Biochemist: A phenylalanine on the target sits among several binder side chains. The target is a polymerase nucleotidyl transferase domain-containing protein from unclassified Elusimicrobiota, and the binder has three helices.

Target: MAKTQNKIKEIIKEYIVLLSQDIEIRKIILFGSFAKGKHYKDSDIDLAIISPDFRDKDHIENMKFLIYKTINLEGPPIEPLPYTPEEYKKCDSRSFLAEIKRTGKVIFSH

Starting binder: MSFREALRRAAERYEDEGAAEKFLEELLERFDRKFSEVEDPESREFAREEFERIFAEFRRRAEQ

Backbone model:
């Protein structure tokens, strides 16, 4: 149990280092099975990434960037979603980001 | 083949726009399954519609 959580934290830390080379990370939210404590060893690591650098490109291009930064990481797959700080501050209460905010865990904040 | 290995191979062939688009479609399908876990039905449908719009825009651009 504890060793799996430590491995997940190390994988996420490595991902943060890779992303920080290219974008300013304001916040990362862990959601999904790991946030709910319902994980298995092959469960996805679901992350919402908040960055002001996502303002400049559309959602798909930001998703491609986040996904390409995962390709050499070991362990369970990271499935990232990009959001801007503006979207994080103000989103429709029905949006998926609102659900992520209600159910997720902030694991990084600058 | 693990999901991570599939990701790695798709990324190595990213110059092929068809392969990259197919991978993104698979990723969105995986998130659609996560939308089903949203407790509130209205929020569930709203989230699905959000992502369908993103995907439709992506495809529209790819056809140009």
């Amino acid at each position: 149990m504890a060793k799996t959580q430590n491995k997940i934290k190390e994988i996420i830390k490595e991902y943060i280092v890779l992303l920080s080379q290219d974008i300013e990370i304001r916040k990362i939210i862990l959601f999904g099975s790991f946030a709910k404590g319902k994980h298995y060893k092959d469960s996805d690591i679901d992350l919402a990434i908040i960055s002001p650098d996502f303002r400049d490109k559309d959602h798909i291009e930001n998703m491609k960037f986040l996904i390409y930064k995962t390709i050499n990481l070991e362990g369970p797959p990271i499935e990232p979603l990009p959001y801007t700080p503006e979207e994080y501050k103000k989103c429709d209460s029905r949006s998926f980001l609102a659900e992520i905010k209600r159910t997720g865990k902030v694991i990084f904040s600058h | 083949m693990s999901f991570r290995e599939a990701l790695r191979r798709a990324a190595e062939r990213y110059e092929d726009e068809g392969a990259a688009e197919k991978f993104l479609e698979e990723l969105l399908e995986r998130f659609d399954r996560k939308f089903s876990e949203v407790e509130d039905p209205e929020s569930r449908e709203f989230a699905r519609e959000e992502f369908e719009r993103i995907f439709a825009e992506f495809r529209r651009r790819a056809e140009q």

Structural biologist: That is the target's Phe96. Every structure and outcome here comes from modelling, without experimental testing. Each variant edits the template, the best binder so far.

Biochemist: Do arginine 4 to glutamine and leucine 7 to phenylalanine, in helix 1, weaken binding?

Structural biologist: Not weaker, just about equivalent in the prediction, so the template stays. Gln4 keeps only Arg4's hydrogen bond to the target's Thr70 backbone, while Phe7 adds target Ile71 to Ile67. Loss and gain may cancel.

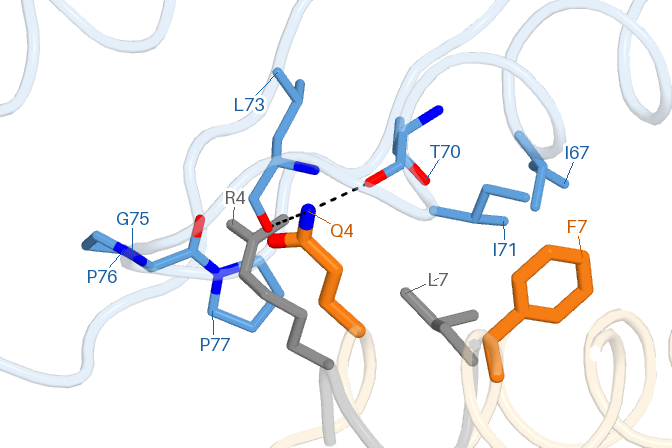
Arginine 4 to glutamine and leucine 7 to phenylalanine near target Ile67, Thr70 and Ile71, with old side chains gray, new ones orange and the target blue. Here and below, any dashes link polar atoms that lie close in one sampled model; some don't hold up in repeat predictions, and the text doesn't count them.

Biochemist: Is arginine 4 to valine with glutamate 42 to isoleucine better or worse?

Structural biologist: Far worse, with no reliable pose predicted. Neither hydrocarbon side chain can replace Arg4's hydrogen bonds or Glu42's salt bridge from helix 3 to target Arg94.

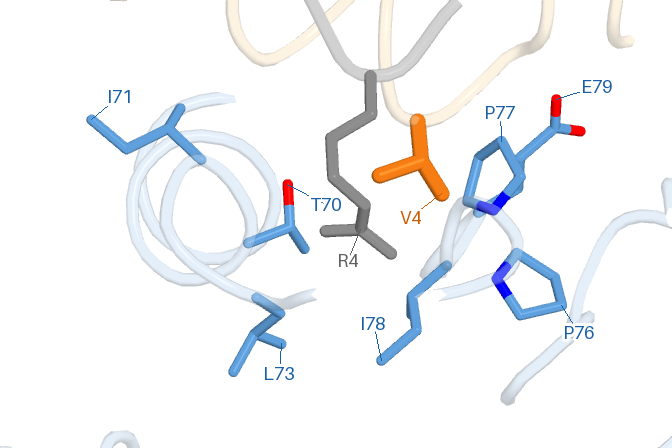
Arginine 4 to valine, overlaid on the earlier pose, near target Thr70 and Leu73.

Biochemist: What do you expect from glutamate 42 to leucine, alanine 47 to phenylalanine and isoleucine 54 to methionine, in helix 3?

Structural biologist: Probably greatly diminished binding, and again no dependable pose. The bridge to target Arg94 is forfeited, and a ring replacing Ala47 might crowd target Phe96. Ile54 formerly met target His59 and Ile60.

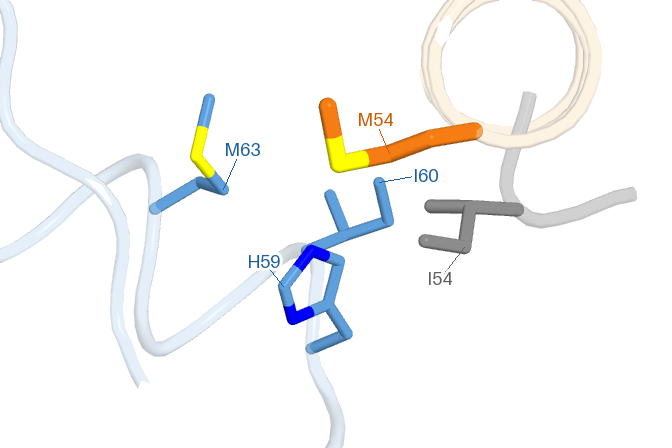
Isoleucine 54 to methionine near target His59 and Ile60.

Biochemist: Do alanine 10 to phenylalanine, valine 38 to isoleucine and phenylalanine 46 to tyrosine make a weaker binder?

Structural biologist: A stronger one, the model says, and this becomes the template. Phe10 reaches from helix 1 to target Lys64 and Ile67, where alanine made no steady contact. Loop residue Ile38 retains target Phe96 and Glu99, and Tyr46 retains target Asp92, Arg94 and Ser95. Extra buried surface plausibly helps, though no edit is isolated.

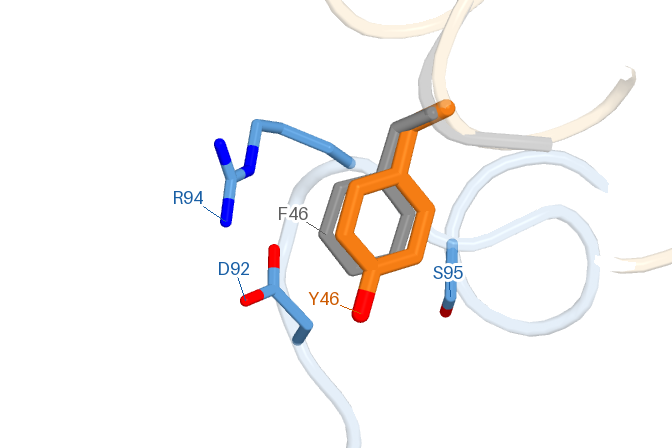
Phenylalanine 46 to tyrosine beside target Asp92, Arg94 and Ser95.

Biochemist: Would you order glutamate 21 to leucine with phenylalanine 31 to methionine, in helix 2?

Structural biologist: Yes, predicted binding improves, and both carry forward. Position 21 stays off the interface. Met31 keeps target Leu81 but lets go of Phe96, while binder Ala20 gains target Lys64, and binder Leu24 and Phe55 gain Ile60. Flexible methionine may let the helices settle closer.

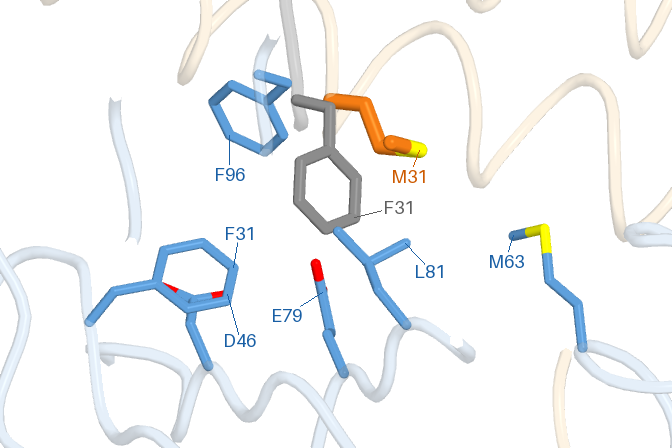
Phenylalanine 31 to methionine near target Leu81 and Phe96.

Biochemist: What's the outlook for arginine 4 to isoleucine, arginine 30 to tyrosine and phenylalanine 58 to leucine?

Structural biologist: Probably much poorer binding, in a shifted pose. Ile4 loses the hydrogen bond to the target's Gly75 backbone. In helix 2, Tyr30 trades salt bridges with target Asp44 and Glu79 for a hydrogen bond to Asp46, perhaps a poor exchange on an acidic patch. Leu58 still touches target Ile60.

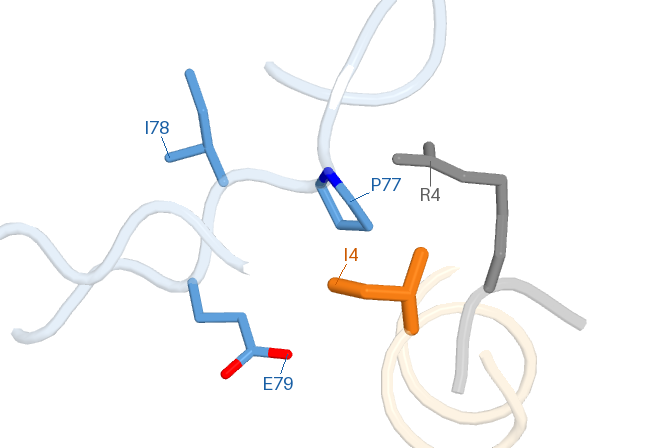
Arginine 4 to isoleucine near target Pro77 and Glu79, with the old binder overlaid on the new pose.

Biochemist: Is binding weaker with methionine 31 to alanine and phenylalanine 55 to leucine?

Structural biologist: Yes, weaker in the prediction. Ala31 no longer reaches target Leu81, and Leu55, in helix 3, loses target Ile60 and Met63. Both seem too short to cover this hydrophobic surface.

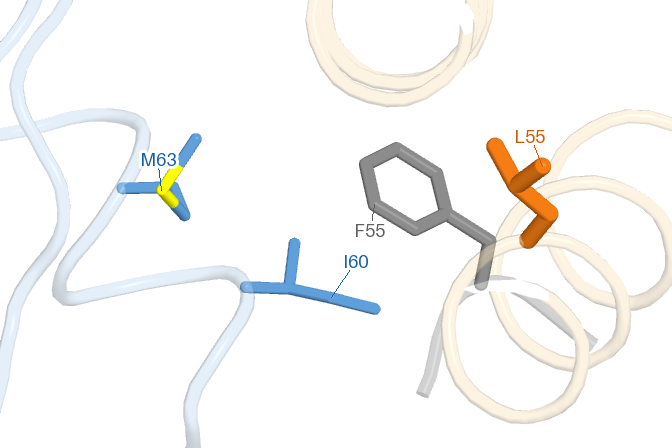
Phenylalanine 55 to leucine near target Ile60 and Met63.

Biochemist: Better or worse with alanine 11 to tyrosine and isoleucine 54 to phenylalanine?

Structural biologist: Worse; predicted binding drops. Tyr11 hydrogen-bonds to the target's Lys64 backbone but gives up Ile71, and binder Phe10 and Tyr14 lose target Tyr68, suggesting crowding along helix 1. Phe54 keeps isoleucine's partners.

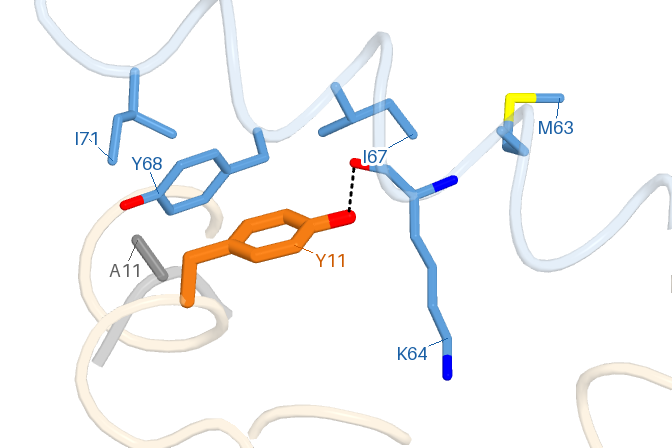
Alanine 11 to tyrosine near target Lys64, Tyr68 and Ile71.

Biochemist: What should phenylalanine 10 to tryptophan and phenylalanine 23 to glutamine do?

Structural biologist: Probably diminish binding. The pose shifts, and Trp10 keeps target Lys64 and Tyr68 but loses Ile67. Gln23, in helix 2, still meets that isoleucine, though a polar amide presumably suits it less than a ring.

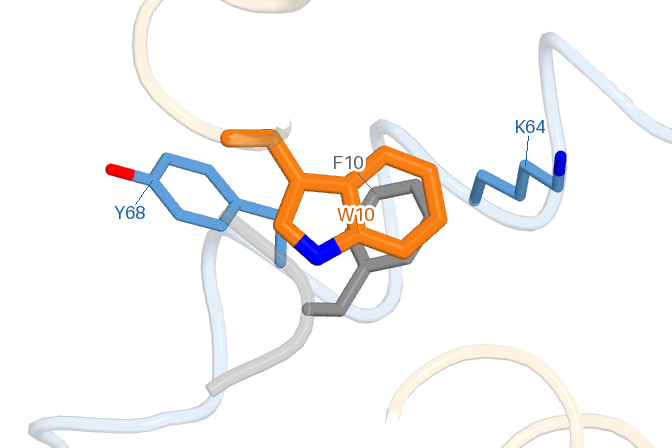
Phenylalanine 10 to tryptophan near target Lys64 and Tyr68, with the old binder overlaid on the new pose.

Biochemist: Would leucine 27 to glutamine and alanine 62 to valine weaken it?

Structural biologist: No, binding is predicted to strengthen, giving a new template. Gln27, in helix 2, leaves target Met63 and Ile67 and only grazes Glu79, while position 62 stays off the interface. Binder Phe51 gains target His59, and binder Arg61 a salt bridge to Glu61, but the edited residues' own contacts don't explain the improvement.

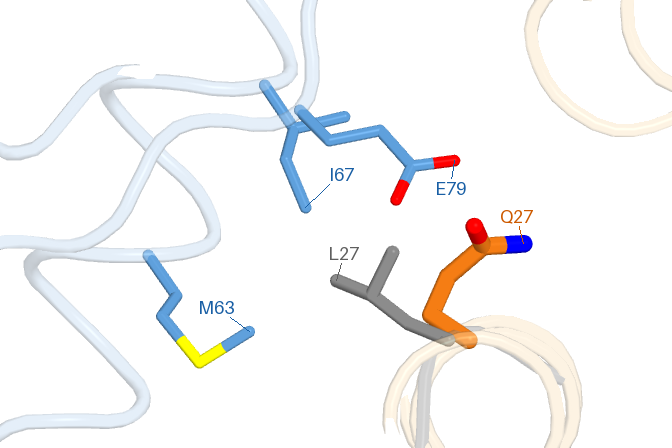
Leucine 27 to glutamine near target Met63, Ile67 and Glu79.

Biochemist: Should I order glutamate 12 to leucine, isoleucine 54 to leucine and phenylalanine 58 to leucine?

Structural biologist: No, predicted binding falls sharply. Position 12 has no steady target contact either way. Leu54 keeps target His59 but loses Ile60, which Leu58 still touches. That patch may need a particular shape as well as hydrophobicity.

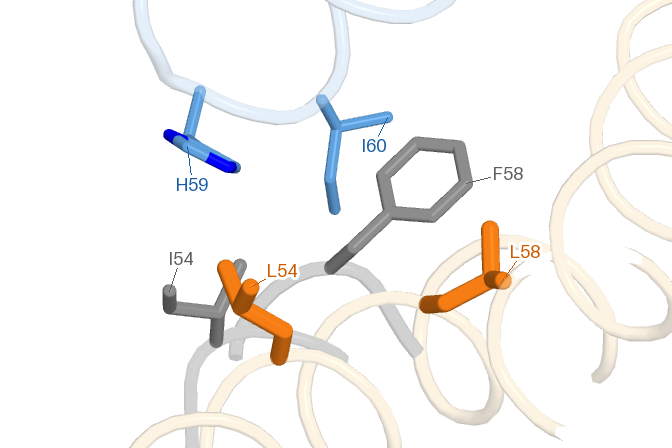
Isoleucine 54 to leucine and phenylalanine 58 to leucine beside target His59 and Ile60.

Biochemist: What is expected of phenylalanine 3 to leucine with tyrosine 14 to phenylalanine?

Structural biologist: Probably far weaker binding. Position 3 moves from target Pro77 to Phe65, and Phe14, in the first loop, keeps target Lys64 but loses Tyr68. Rings stack well on proline, so removing one could unseat helix 1.

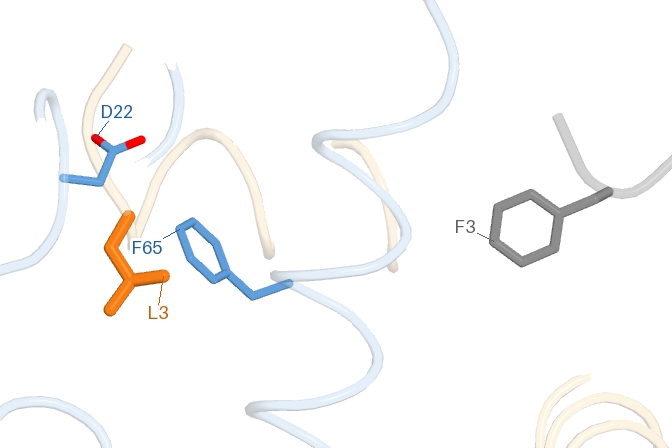
Phenylalanine 3 to leucine near target Asp22 and Phe65, with the old binder overlaid on the new pose.

Biochemist: Do leucine 7 to methionine, tyrosine 14 to phenylalanine and alanine 47 to serine cost affinity?

Structural biologist: Yes, heavily, in the model. Ser47 adds hydrogen bonds to the target's Arg94 and Phe96 backbone, but the pose shifts, Met7 leaves target Ile71, and Phe14 loses its contacts. Both variants lacking Tyr14's hydroxyl fare poorly, though neither isolates it.

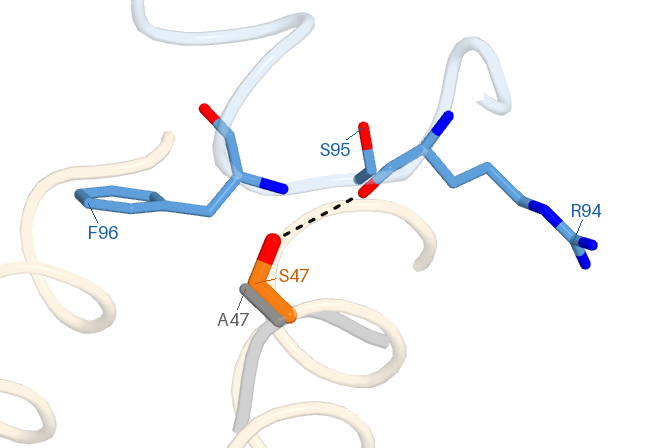
Alanine 47 to serine near target Arg94, Ser95 and Phe96.

Biochemist: Is phenylalanine 10 to serine, glutamine 27 to valine and phenylalanine 55 to leucine better or worse?

Structural biologist: Much worse, as computed, and the pose moves. Ser10 replaces the ring's packing with a backbone hydrogen bond to target Lys64, and Leu55 hardly reaches target Ile60. Val27 picks up target Met63, apparently too little to compensate.

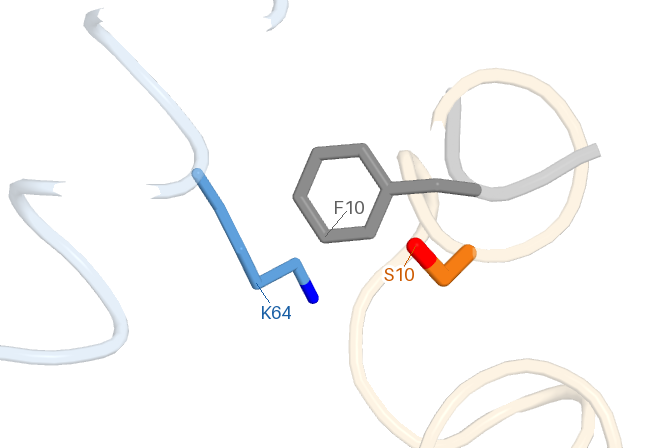
Phenylalanine 10 to serine near target Lys64, with the old binder overlaid on the new pose.

Biochemist: What's the forecast for leucine 7 to glutamine, phenylalanine 58 to leucine and arginine 61 to lysine?

Structural biologist: Probably a large loss of binding. Gln7 exchanges target Ile71 for Ile67 and a hydrogen bond to the Ile78 backbone. Lys61 keeps the salt bridge to target Asp58 but not Glu61. Leu58 stays on target Ile60, yet every variant carrying it does badly, hinting that the ring matters.

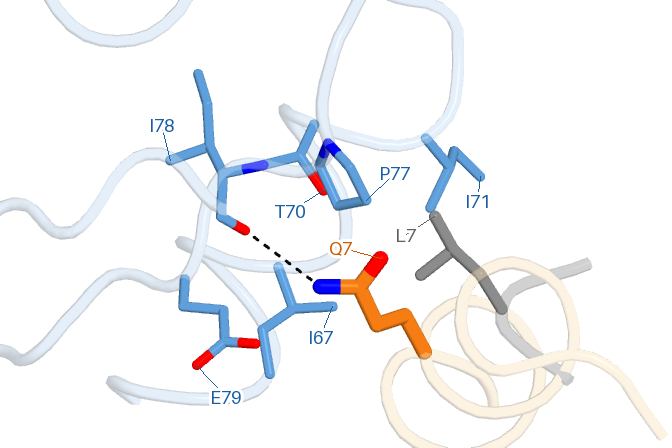
Leucine 7 to glutamine near target Ile67, Ile71 and Ile78.

Biochemist: Is it weaker with alanine 20 to aspartate, glutamine 27 to isoleucine and glutamate 42 to arginine?

Structural biologist: Yes, predicted to be far weaker, although Asp20, in helix 2, forms a salt bridge with target Lys64 and Ile27 meets target Ile67. Arg42 loses contact with target Arg94, possibly through repulsion. All the replacements of Glu42 remove its negative charge, and all accompany steep declines.

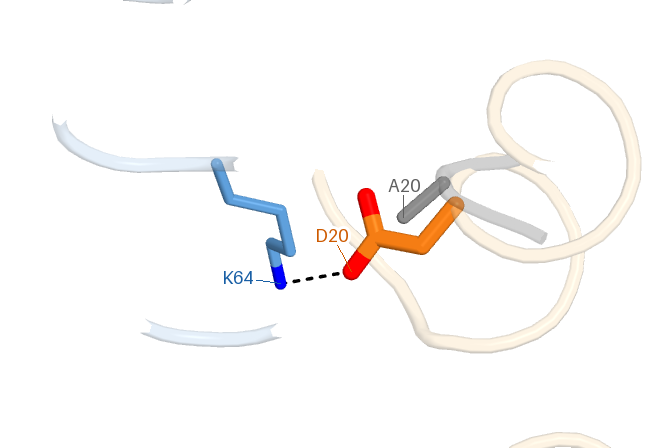
Alanine 20 to aspartate beside target Lys64.

Biochemist: Would you order lysine 34 to isoleucine with phenylalanine 35 to tyrosine, in helix 2?

Structural biologist: No, predicted binding is far worse, with no trustworthy pose. Isoleucine cannot replace Lys34's salt bridges to target Asp44 and Asp46, and Tyr35 may bury a hydroxyl where phenylalanine rested on target Phe96.

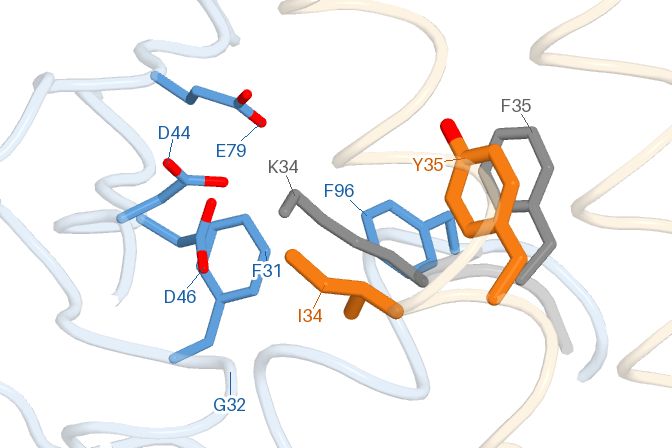
Lysine 34 to isoleucine and phenylalanine 35 to tyrosine near target Asp44, Asp46 and Phe96.

Biochemist: Which design comes out best overall?

Structural biologist: The template carrying Phe10, Leu21, Gln27, Met31, Ile38, Tyr46 and Val62. It is predicted to bind far better than the start, with a confidently modelled interface.

Final binder: MSFREALRRFAERYEDEGAALKFLEEQLERMDRKFSEIEDPESREYAREEFERIFAEFRRRVEQ

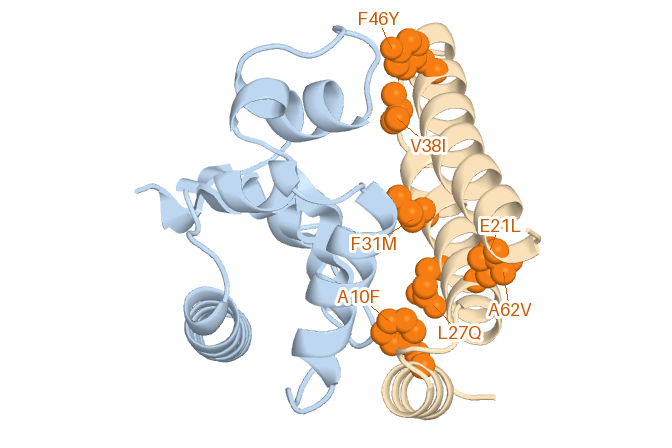
The final complex, with the target pale blue, the binder pale orange and side chains that differ from the start as orange spheres.

Biochemist: So what does this target want?

Structural biologist: The predictions favor fitted hydrophobic packing bordered by complementary charges, though grouped edits leave individual credit uncertain. Binder Phe35, Ile38, Ala47 and Phe51 surround target Phe96, and Met31 covers target Leu81. Binder Ile54, Phe55 and Phe58 cover target Ile60. Binder Leu7, Phe10, Ala11, Tyr14 and Phe23 line the target helix from Lys64 to Ile71, with Phe3 on target Pro77.

They also favor a hydrogen-bond donor at binder position 4, positive Arg30 and Lys34 facing target Asp44, Asp46 and Glu79, Arg61 facing target Asp58 and Glu61, and Glu42 beside target Arg94. They argue against shrinking the contacting rings, adding bulk at binder positions 11 and 47, or sacrificing packing for a new hydrogen bond.